Side-chain recognition between a nanobody and a Rehaibacterium terrae attachment protein

The target, from the Rehaibacterium terrae protein required for attachment to host cells: MKRTWILVANRTHARLFMGCEGDDAVAELDAFVNPGAAQMPCPRHAPGTVHPQTEARFARRFALMLDAVLDQGRVERRYDRLLLAAPTPFLDVLRDSLSTPVRRKLVGECDSDLITLTPPEIAARLCPRLKAIA

The starting nanobody, numbered sequentially along its chain: QVQLVESGGGLVQPGGRLRLSCAASGFPHLGGTMQWYRQSPGTERELVAAIRIFDGTTDYGDSVKGRFTISRDNAKTTVYLEMNSLKPEDTATYYCSAKTVFGNYWGRGTQVTVSS

Co-folded model of the target and the binder:
Amino acid sequence: MKRTWILVANRTHARLFMGCEGDDAVAELDAFVNPGAAQMPCPRHAPGTVHPQTEARFARRFALMLDAVLDQGRVERRYDRLLLAAPTPFLDVLRDSLSTPVRRKLVGECDSDLITLTPPEIAARLCPRLKAIA
Amino acid sequence: QVQLVESGGGLVQPGGRLRLSCAASGFPHLGGTMQWYRQSPGTERELVAAIRIFDGTTDYGDSVKGRFTISRDNAKTTVYLEMNSLKPEDTATYYCSAKTVFGNYWGRGTQVTVSS
Repeated sequence: MKRTWILVANRTHARLFMGCEGDDAVAELDAFVNPGAAQMPCPRHAPGTVHPQTEARFARRFALMLDAVLDQGRVERRYDRLLLAAPTPFLDVLRDSLSTPVRRKLVGECDSDLITLTPPEIAARLCPRLKAIA
Repeated sequence: QVQLVESGGGLVQPGGRLRLSCAASGFPHLGGTMQWYRQSPGTERELVAAIRIFDGTTDYGDSVKGRFTISRDNAKTTVYLEMNSLKPEDTATYYCSAKTVFGNYWGRGTQVTVSS
């Protein structure tokens, strides 16, 4: 039976699930917070400051840390397939930050911020995508 | 590999205070639950405090409620245990632990001794 990890993320938070493996159900395995989220206050002092570049650096750093989690799961043979759900532009940052071995497990993407959805809602949105691959 | 390094233990008088630190490397500072356990000789390890990294939810053992506080730094790379109003029965080896999707990881521990 192919095991599927599902990473639901945005630039500040991520939730990791396993499921969509014969039924339309997922179970939450872990949840993460971007360490830089607490260091990304939004002071509206001046347009064109380096504030957007700082947010981009923290987003890239978070994506690399998420890749490290996914890579350890791959090395430990915890999953065979990977699905990403995240809003653009963070989805692009996340995809581009995946190491080659992790990216080879990627079977689908969803361009949406699903971080607040319940596990049944996540399953309803994402499990049909995996059935179409069969 | 996850590494957990405790510091801040030592000898202190009753009624004193200490601050323990746990520096985590790898992915535990992103997620999971960070915990402090303690163990005296001849006893089982006992949960002292826990913090869920995702939302900051905390939990405490009954014997330390109101005296100990678990927290983390703004970068979420270090977890602290502030210990106030220390008592001789708080004497133990204190261990930092990370509960993750990959299992539980343990530090080597730091000794806290509360004695006159």

The site comprised a target strand running from Glu28 to Val33, adjacent strands bearing Trp5, His13 and Arg15, and a helix bearing Met65 and Val69. At the start, the nanobody's CDR1 hydrogen-bonded along the first strand, Phe54 of CDR2 lay against target His13 and Arg15, and Phe102 of CDR3 sat between target Trp5 and the helix. Every structure, gain and loss described here was computed, not measured.

The first candidate, I53T in CDR2, raised predicted affinity and became the running best. Ile53 had only grazed target Val33, whereas the smaller threonine rested on target Ala31. The pose also shifted: binder His29 gained a hydrogen bond to target Asp30 and contact with target Phe32, while binder Leu30 lost its hold on Val33, Pro35 and Met65. The benefit may have come from this reseating.

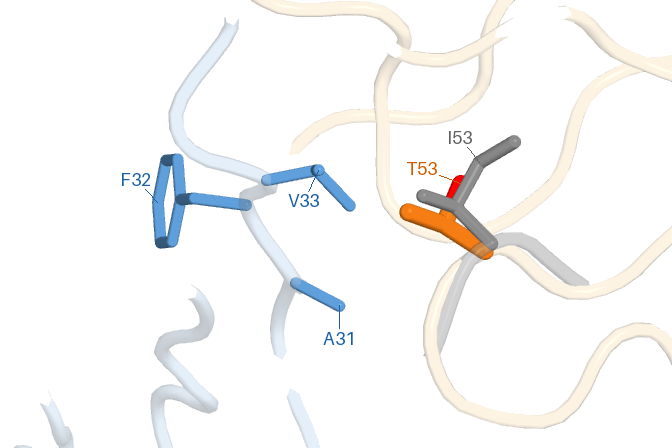
I53T near target Ala31, Phe32 and Val33, with the old binder laid onto the new pose, the old side chain gray, the new one orange and the target blue. Each close-up shows one of several predicted models, with close polar atoms joined by dashes; some don't hold up in repeat predictions, and the text doesn't count them.

With G32F+F102W, predicted affinity fell sharply. Binder Gly32 had made a backbone hydrogen bond to target Asp30, and Phe102 had nestled among target Trp5, Val69, Gln72, Gly73, Glu76 and Arg78. With both enlarged, no reliable pose emerged, and the blame could not be apportioned.

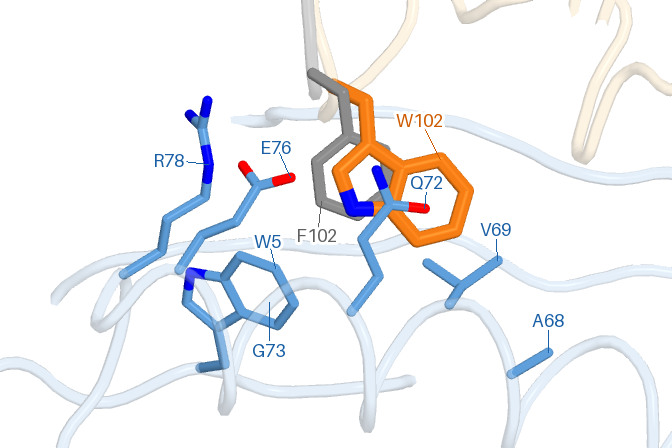
F102W overlaid on the earlier pose, among target Trp5, Val69, Gln72 and Arg78.

G32F alone was predicted to impair binding. The new ring reached target Glu28, but the backbone bond to Asp30 disappeared, apparently a poor exchange in this pose.

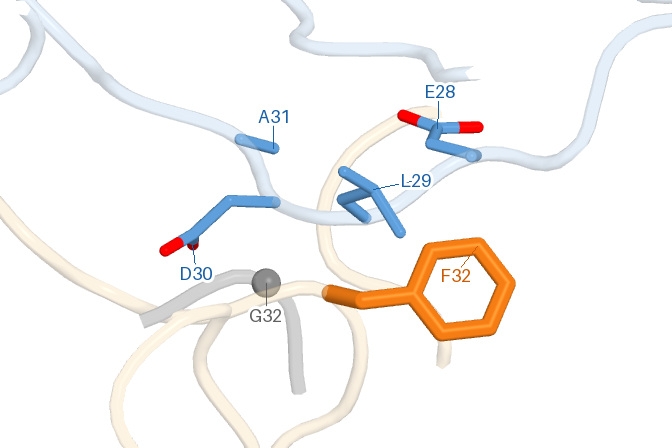
G32F beside target Glu28 to Ala31.

F102Y caused a large fall in predicted affinity. No dependable pose remained for this CDR3 ring between target Trp5 and the helix. Tyrosine adds only a hydroxyl, which may have been buried without a hydrogen-bonding partner.

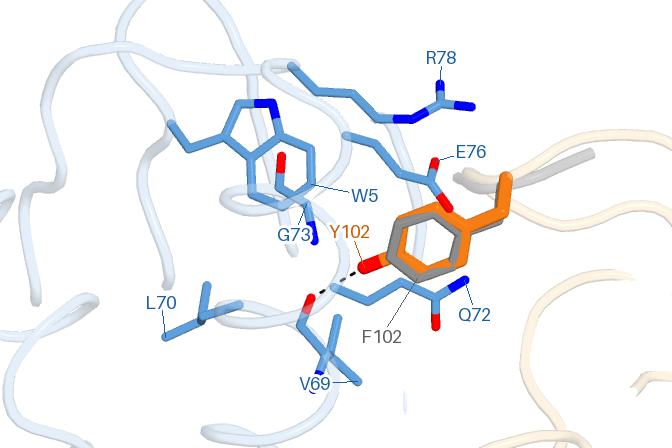
F102Y with target Trp5, Val69, Leu70 and Gly73.

For F102G, predicted affinity dropped steeply, again without a trustworthy pose. Glycine removed the ring that had covered target Trp5 and Val69, suggesting that this pocket needed filling.

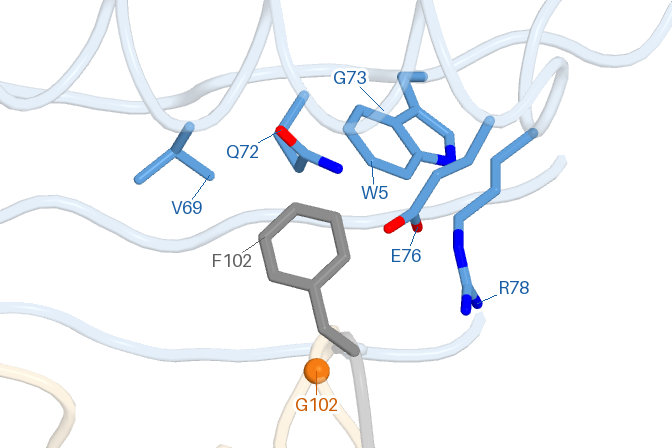
F102G with target Trp5, Val69, Gln72 and Gly73.

P28F+D55E+F102W was predicted to improve binding, and all three edits were carried forward. In CDR1, Pro28 had touched target Pro35 and Met65. Phe28 kept these, extended to target Phe32, Phe62, Leu66 and Val69, and bonded backbone to backbone with Val33. Glu55 reached target Pro119, where Asp55 had lacked a steady partner, and Trp102 kept its predecessor's neighbors. As the pose shifted, binder Leu30 paired with target Ala31 and binder Gly32 lost its bond to Asp30. The hydrophobic burial of Phe28 was a plausible source of the gain, though no edit was isolated.

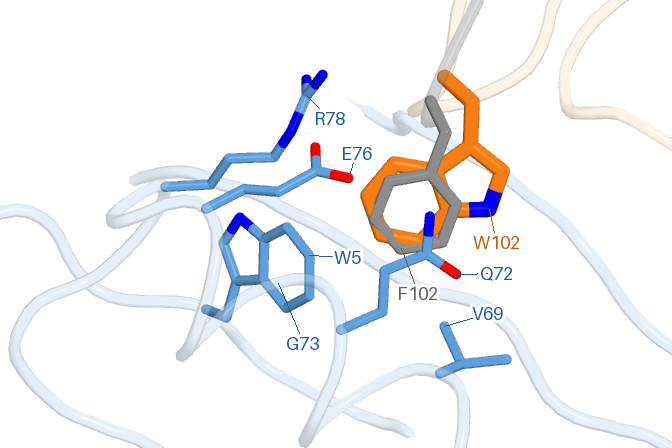
F102W among target Trp5, Val69, Gln72, Gly73, Glu76 and Arg78.

Predicted affinity rose with F27R+G32F, which became the running best. Binder position 27 merely brushed the target near Val33 and Pro35, before and after. Binder Phe32 lay across target Glu28, Leu29 and Asp30, where glycine had made little contact. Unlike in the earlier pose, Gly32 had no hydrogen bond to forfeit, which may explain the different result, although Arg27 could also have contributed.

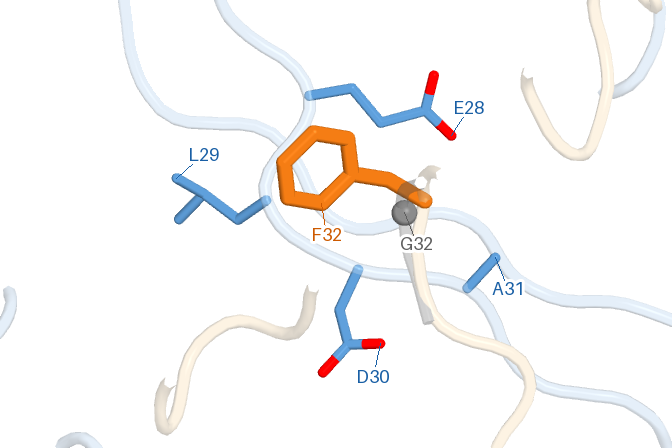
G32F alongside target Glu28, Leu29 and Asp30.

G31S+F32M was predicted to impair binding severely. Binder Gly31 had hydrogen-bonded through its backbone to target Asp30 and Ala31, next to the ring at binder position 32. The candidate had no credible pose; crowding by serine, loss of the flat ring, or both could have been responsible.

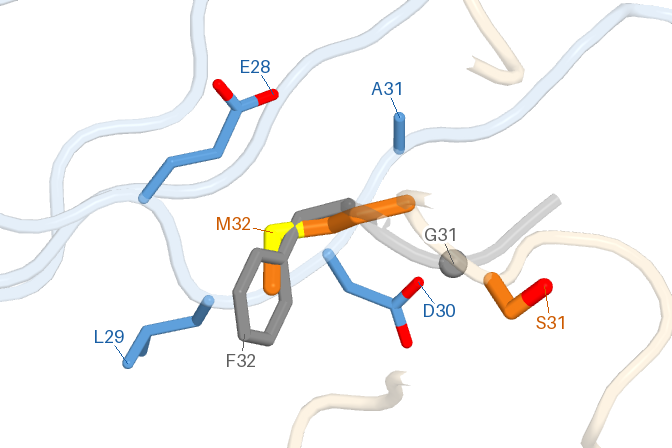
G31S+F32M beside target Glu28 to Ala31.

F28I+F54L+V101T sent predicted affinity far down and could not be placed reliably. It shrank the binder's ring against the helix and its ring against target His13 and Arg15. It also put a hydroxyl on binder position 101, where valine had touched target Trp5, Leu16 and Leu29. Any of these changes might have weakened the packing.

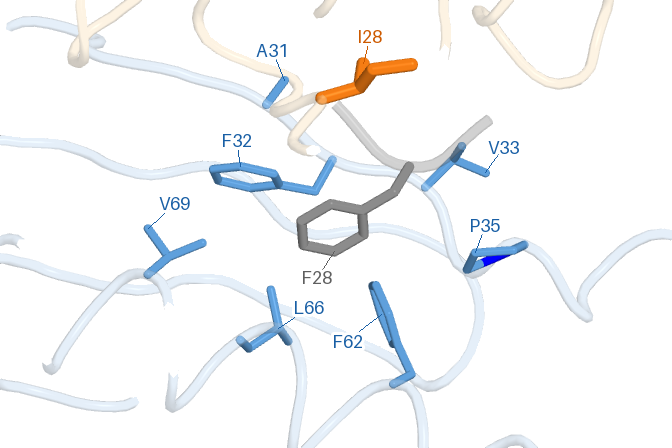
F28I overlaid on the earlier pose, near target Phe32, Phe62, Leu66 and Val69.

M34R raised predicted affinity and was kept in the running best. Neither methionine nor arginine at this CDR1 position touched the target steadily, and binder Thr53 and Phe54 lost contact with target Ala31. The contacts did not explain the gain.

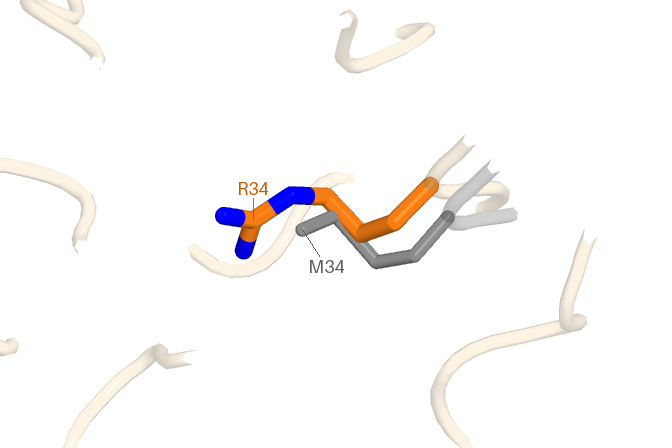
M34R, with no target residue close enough to be drawn.

Predicted affinity fell for F32Y+T100Y. Binder Tyr32 retained the contacts of phenylalanine, and Tyr100 in CDR3 pressed on target Asp30, which threonine had only skimmed. Binder Phe54 regained Ala31, but His29 no longer packed against Asp30. Tyr100 may have competed for that space, though neither edit was tested alone.

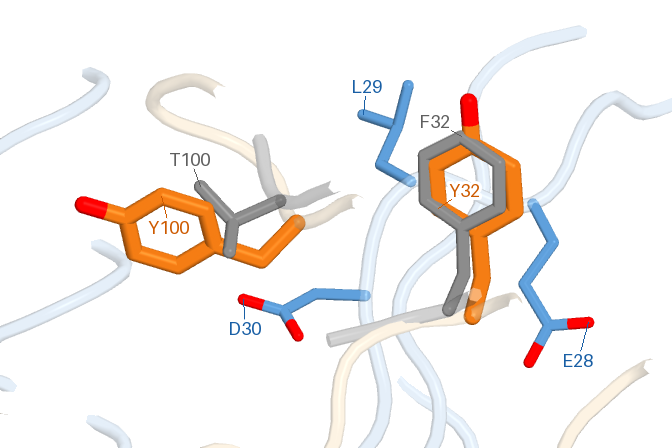
F32Y+T100Y with target Glu28, Leu29 and Asp30.

F28G+G31A+W102Y brought a large predicted loss of affinity, with no reliable pose. It removed the binder's ring from target Phe62 and Leu66, added a methyl group where Gly31 met the strand, and placed tyrosine in the Trp5 pocket. That last residue had already been damaging alone, so the result said little about the other two.

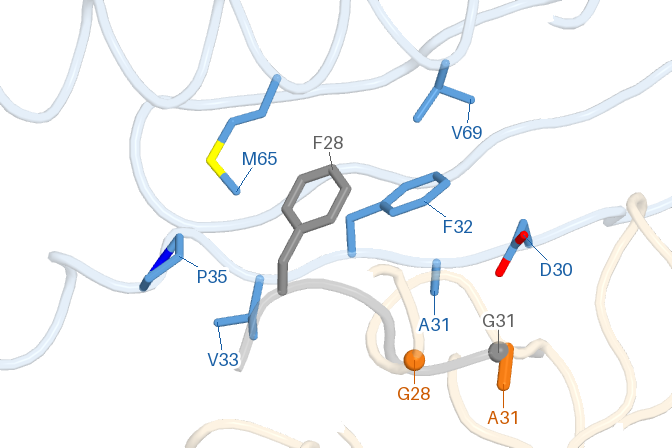
F28G+G31A overlaid on the earlier pose, near target Asp30 to Val33, Met65 and Val69.

F28N was predicted to impair binding. Asparagine preserved the backbone bond to target Val33 and the contacts with Pro35 and Met65, but lost target Phe32, Phe62, Leu66 and Val69. The ring's value therefore seemed to lie in covering this hydrophobic patch.

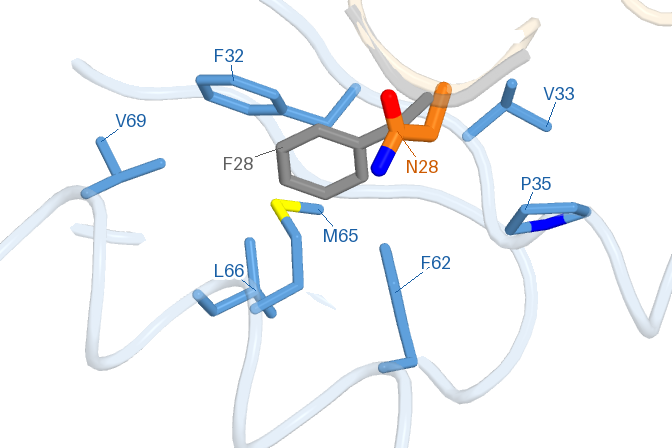
F28N facing target Phe32, Phe62, Met65, Leu66 and Val69.

Under L30E, predicted affinity fell a long way. Binder Leu30 had lain over target Ala31, Phe32 and Val33; glutamate kept the backbone bond to Ala31 but lost Phe32. A carboxylate is costly to strip of water, and this nonpolar surface probably offered little in return.

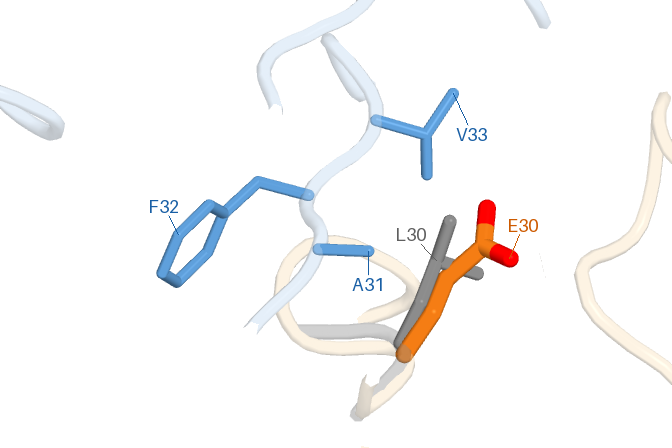
L30E over target Ala31, Phe32 and Val33.

G31I was predicted to impair binding greatly, leaving no dependable pose. Glycine had allowed the binder's backbone to bond to target Asp30 and Ala31, and a branched side chain probably obstructed that approach. This fitted the losses in the candidates carrying serine or alanine there.

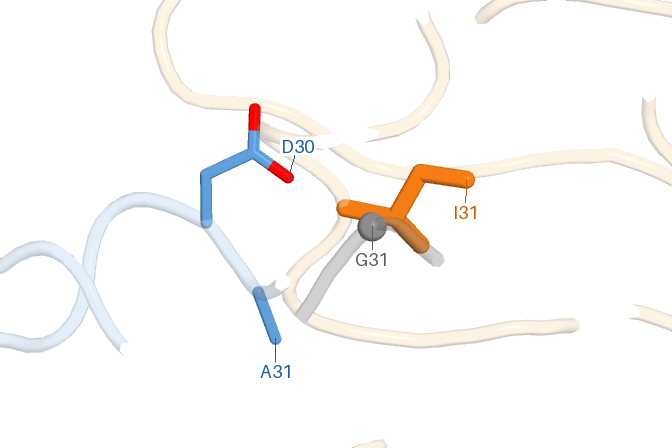
G31I overlaid on the earlier pose, beside target Asp30 and Ala31.

L30E+F32L lowered predicted affinity markedly. Binder Leu32 still met target Glu28 and Leu29 but no longer Asp30. This time Glu30 kept all of Leu30's contacts, including target Phe32, which pointed to its charge as the likelier liability in both Glu30 candidates. The separate effect of Leu32 remained unknown.

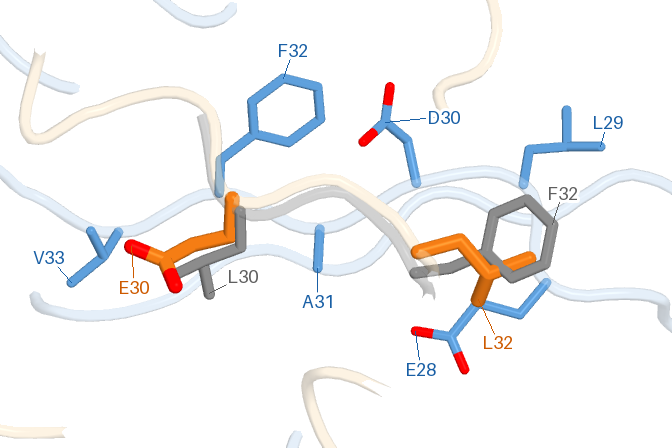
L30E+F32L along target Glu28 to Val33.

With F54L+T100N, predicted affinity declined. Binder Leu54 kept target His13, Arg15 and Ile115 and added Ala31, while Asn100 hydrogen-bonded to target Asp30, which threonine had scarcely reached. Target Arg15 gained a salt bridge with binder Glu55 but also came near the like charge of binder Arg52. Packing was lost at binder Phe28, His29 and Val101, so the new polar contacts apparently did not repay the disturbance.

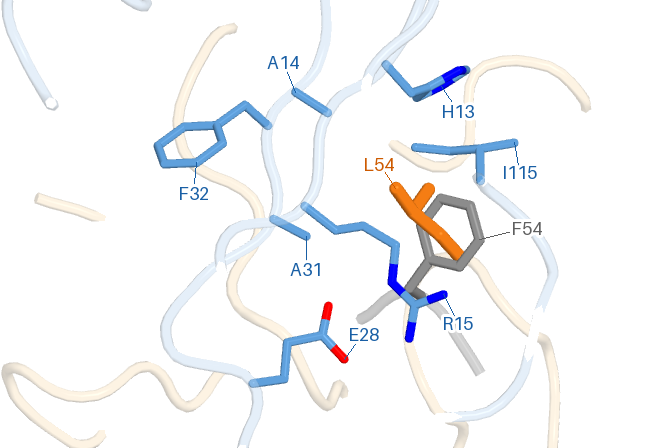
F54L near target His13, Arg15, Ala31 and Ile115.

F28E was predicted to impair binding. Like asparagine, glutamate held target Val33, Pro35 and Met65 but gave up the rest of the hydrophobic patch. Binder Trp102 also lost target Trp5, and small gains at Phe54 and Glu55 evidently did not compensate.

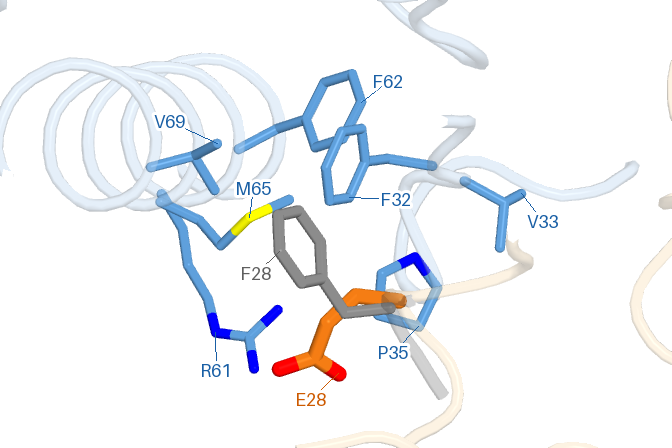
F28E facing target Phe32, Arg61, Phe62, Met65 and Val69.

The best design overall was the candidate that added M34R. It carried F27R+P28F+G32F+M34R+I53T+D55E+F102W, had a confidently modelled interface, and far exceeded the start in predicted affinity.

Its sequence: QVQLVESGGGLVQPGGRLRLSCAASGRFHLGFTRQWYRQSPGTERELVAAIRTFEGTTDYGDSVKGRFTISRDNAKTTVYLEMNSLKPEDTATYYCSAKTVWGNYWGRGTQVTVSS

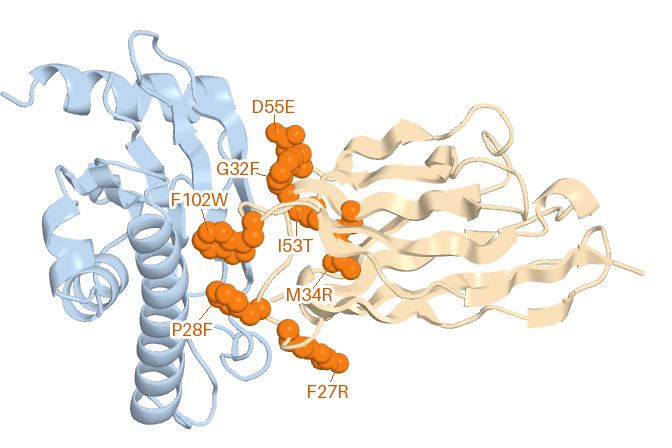
The whole final complex, with the target pale blue, the binder pale orange and the side chains that differ from the start as orange spheres.

The predictions favored a binder that paired its backbone with the target strand and anchored an aromatic ring at each end of that stretch. Binder position 28 did best with phenylalanine against target Phe32, Phe62, Leu66 and Val69, and position 102 with phenylalanine or tryptophan between target Trp5 and the helix. Along the strand, they favored His29 bonded to target Asp30, a nonpolar Leu30, and glycine at 31. Phenylalanine at binder position 32 suited the later pose but not the earlier one. Phe54 against target His13 and Arg15, and Val101 against Leu29, completed the interface, though neither was varied alone, and Arg34 helped for no visible reason.

The predictions disfavored polar or acidic residues at 28, glutamate at 30, side chains at 31, and tyrosine or glycine at 102. Added contacts with target Asp30 from position 100 were no assurance of improvement when the surrounding packing suffered.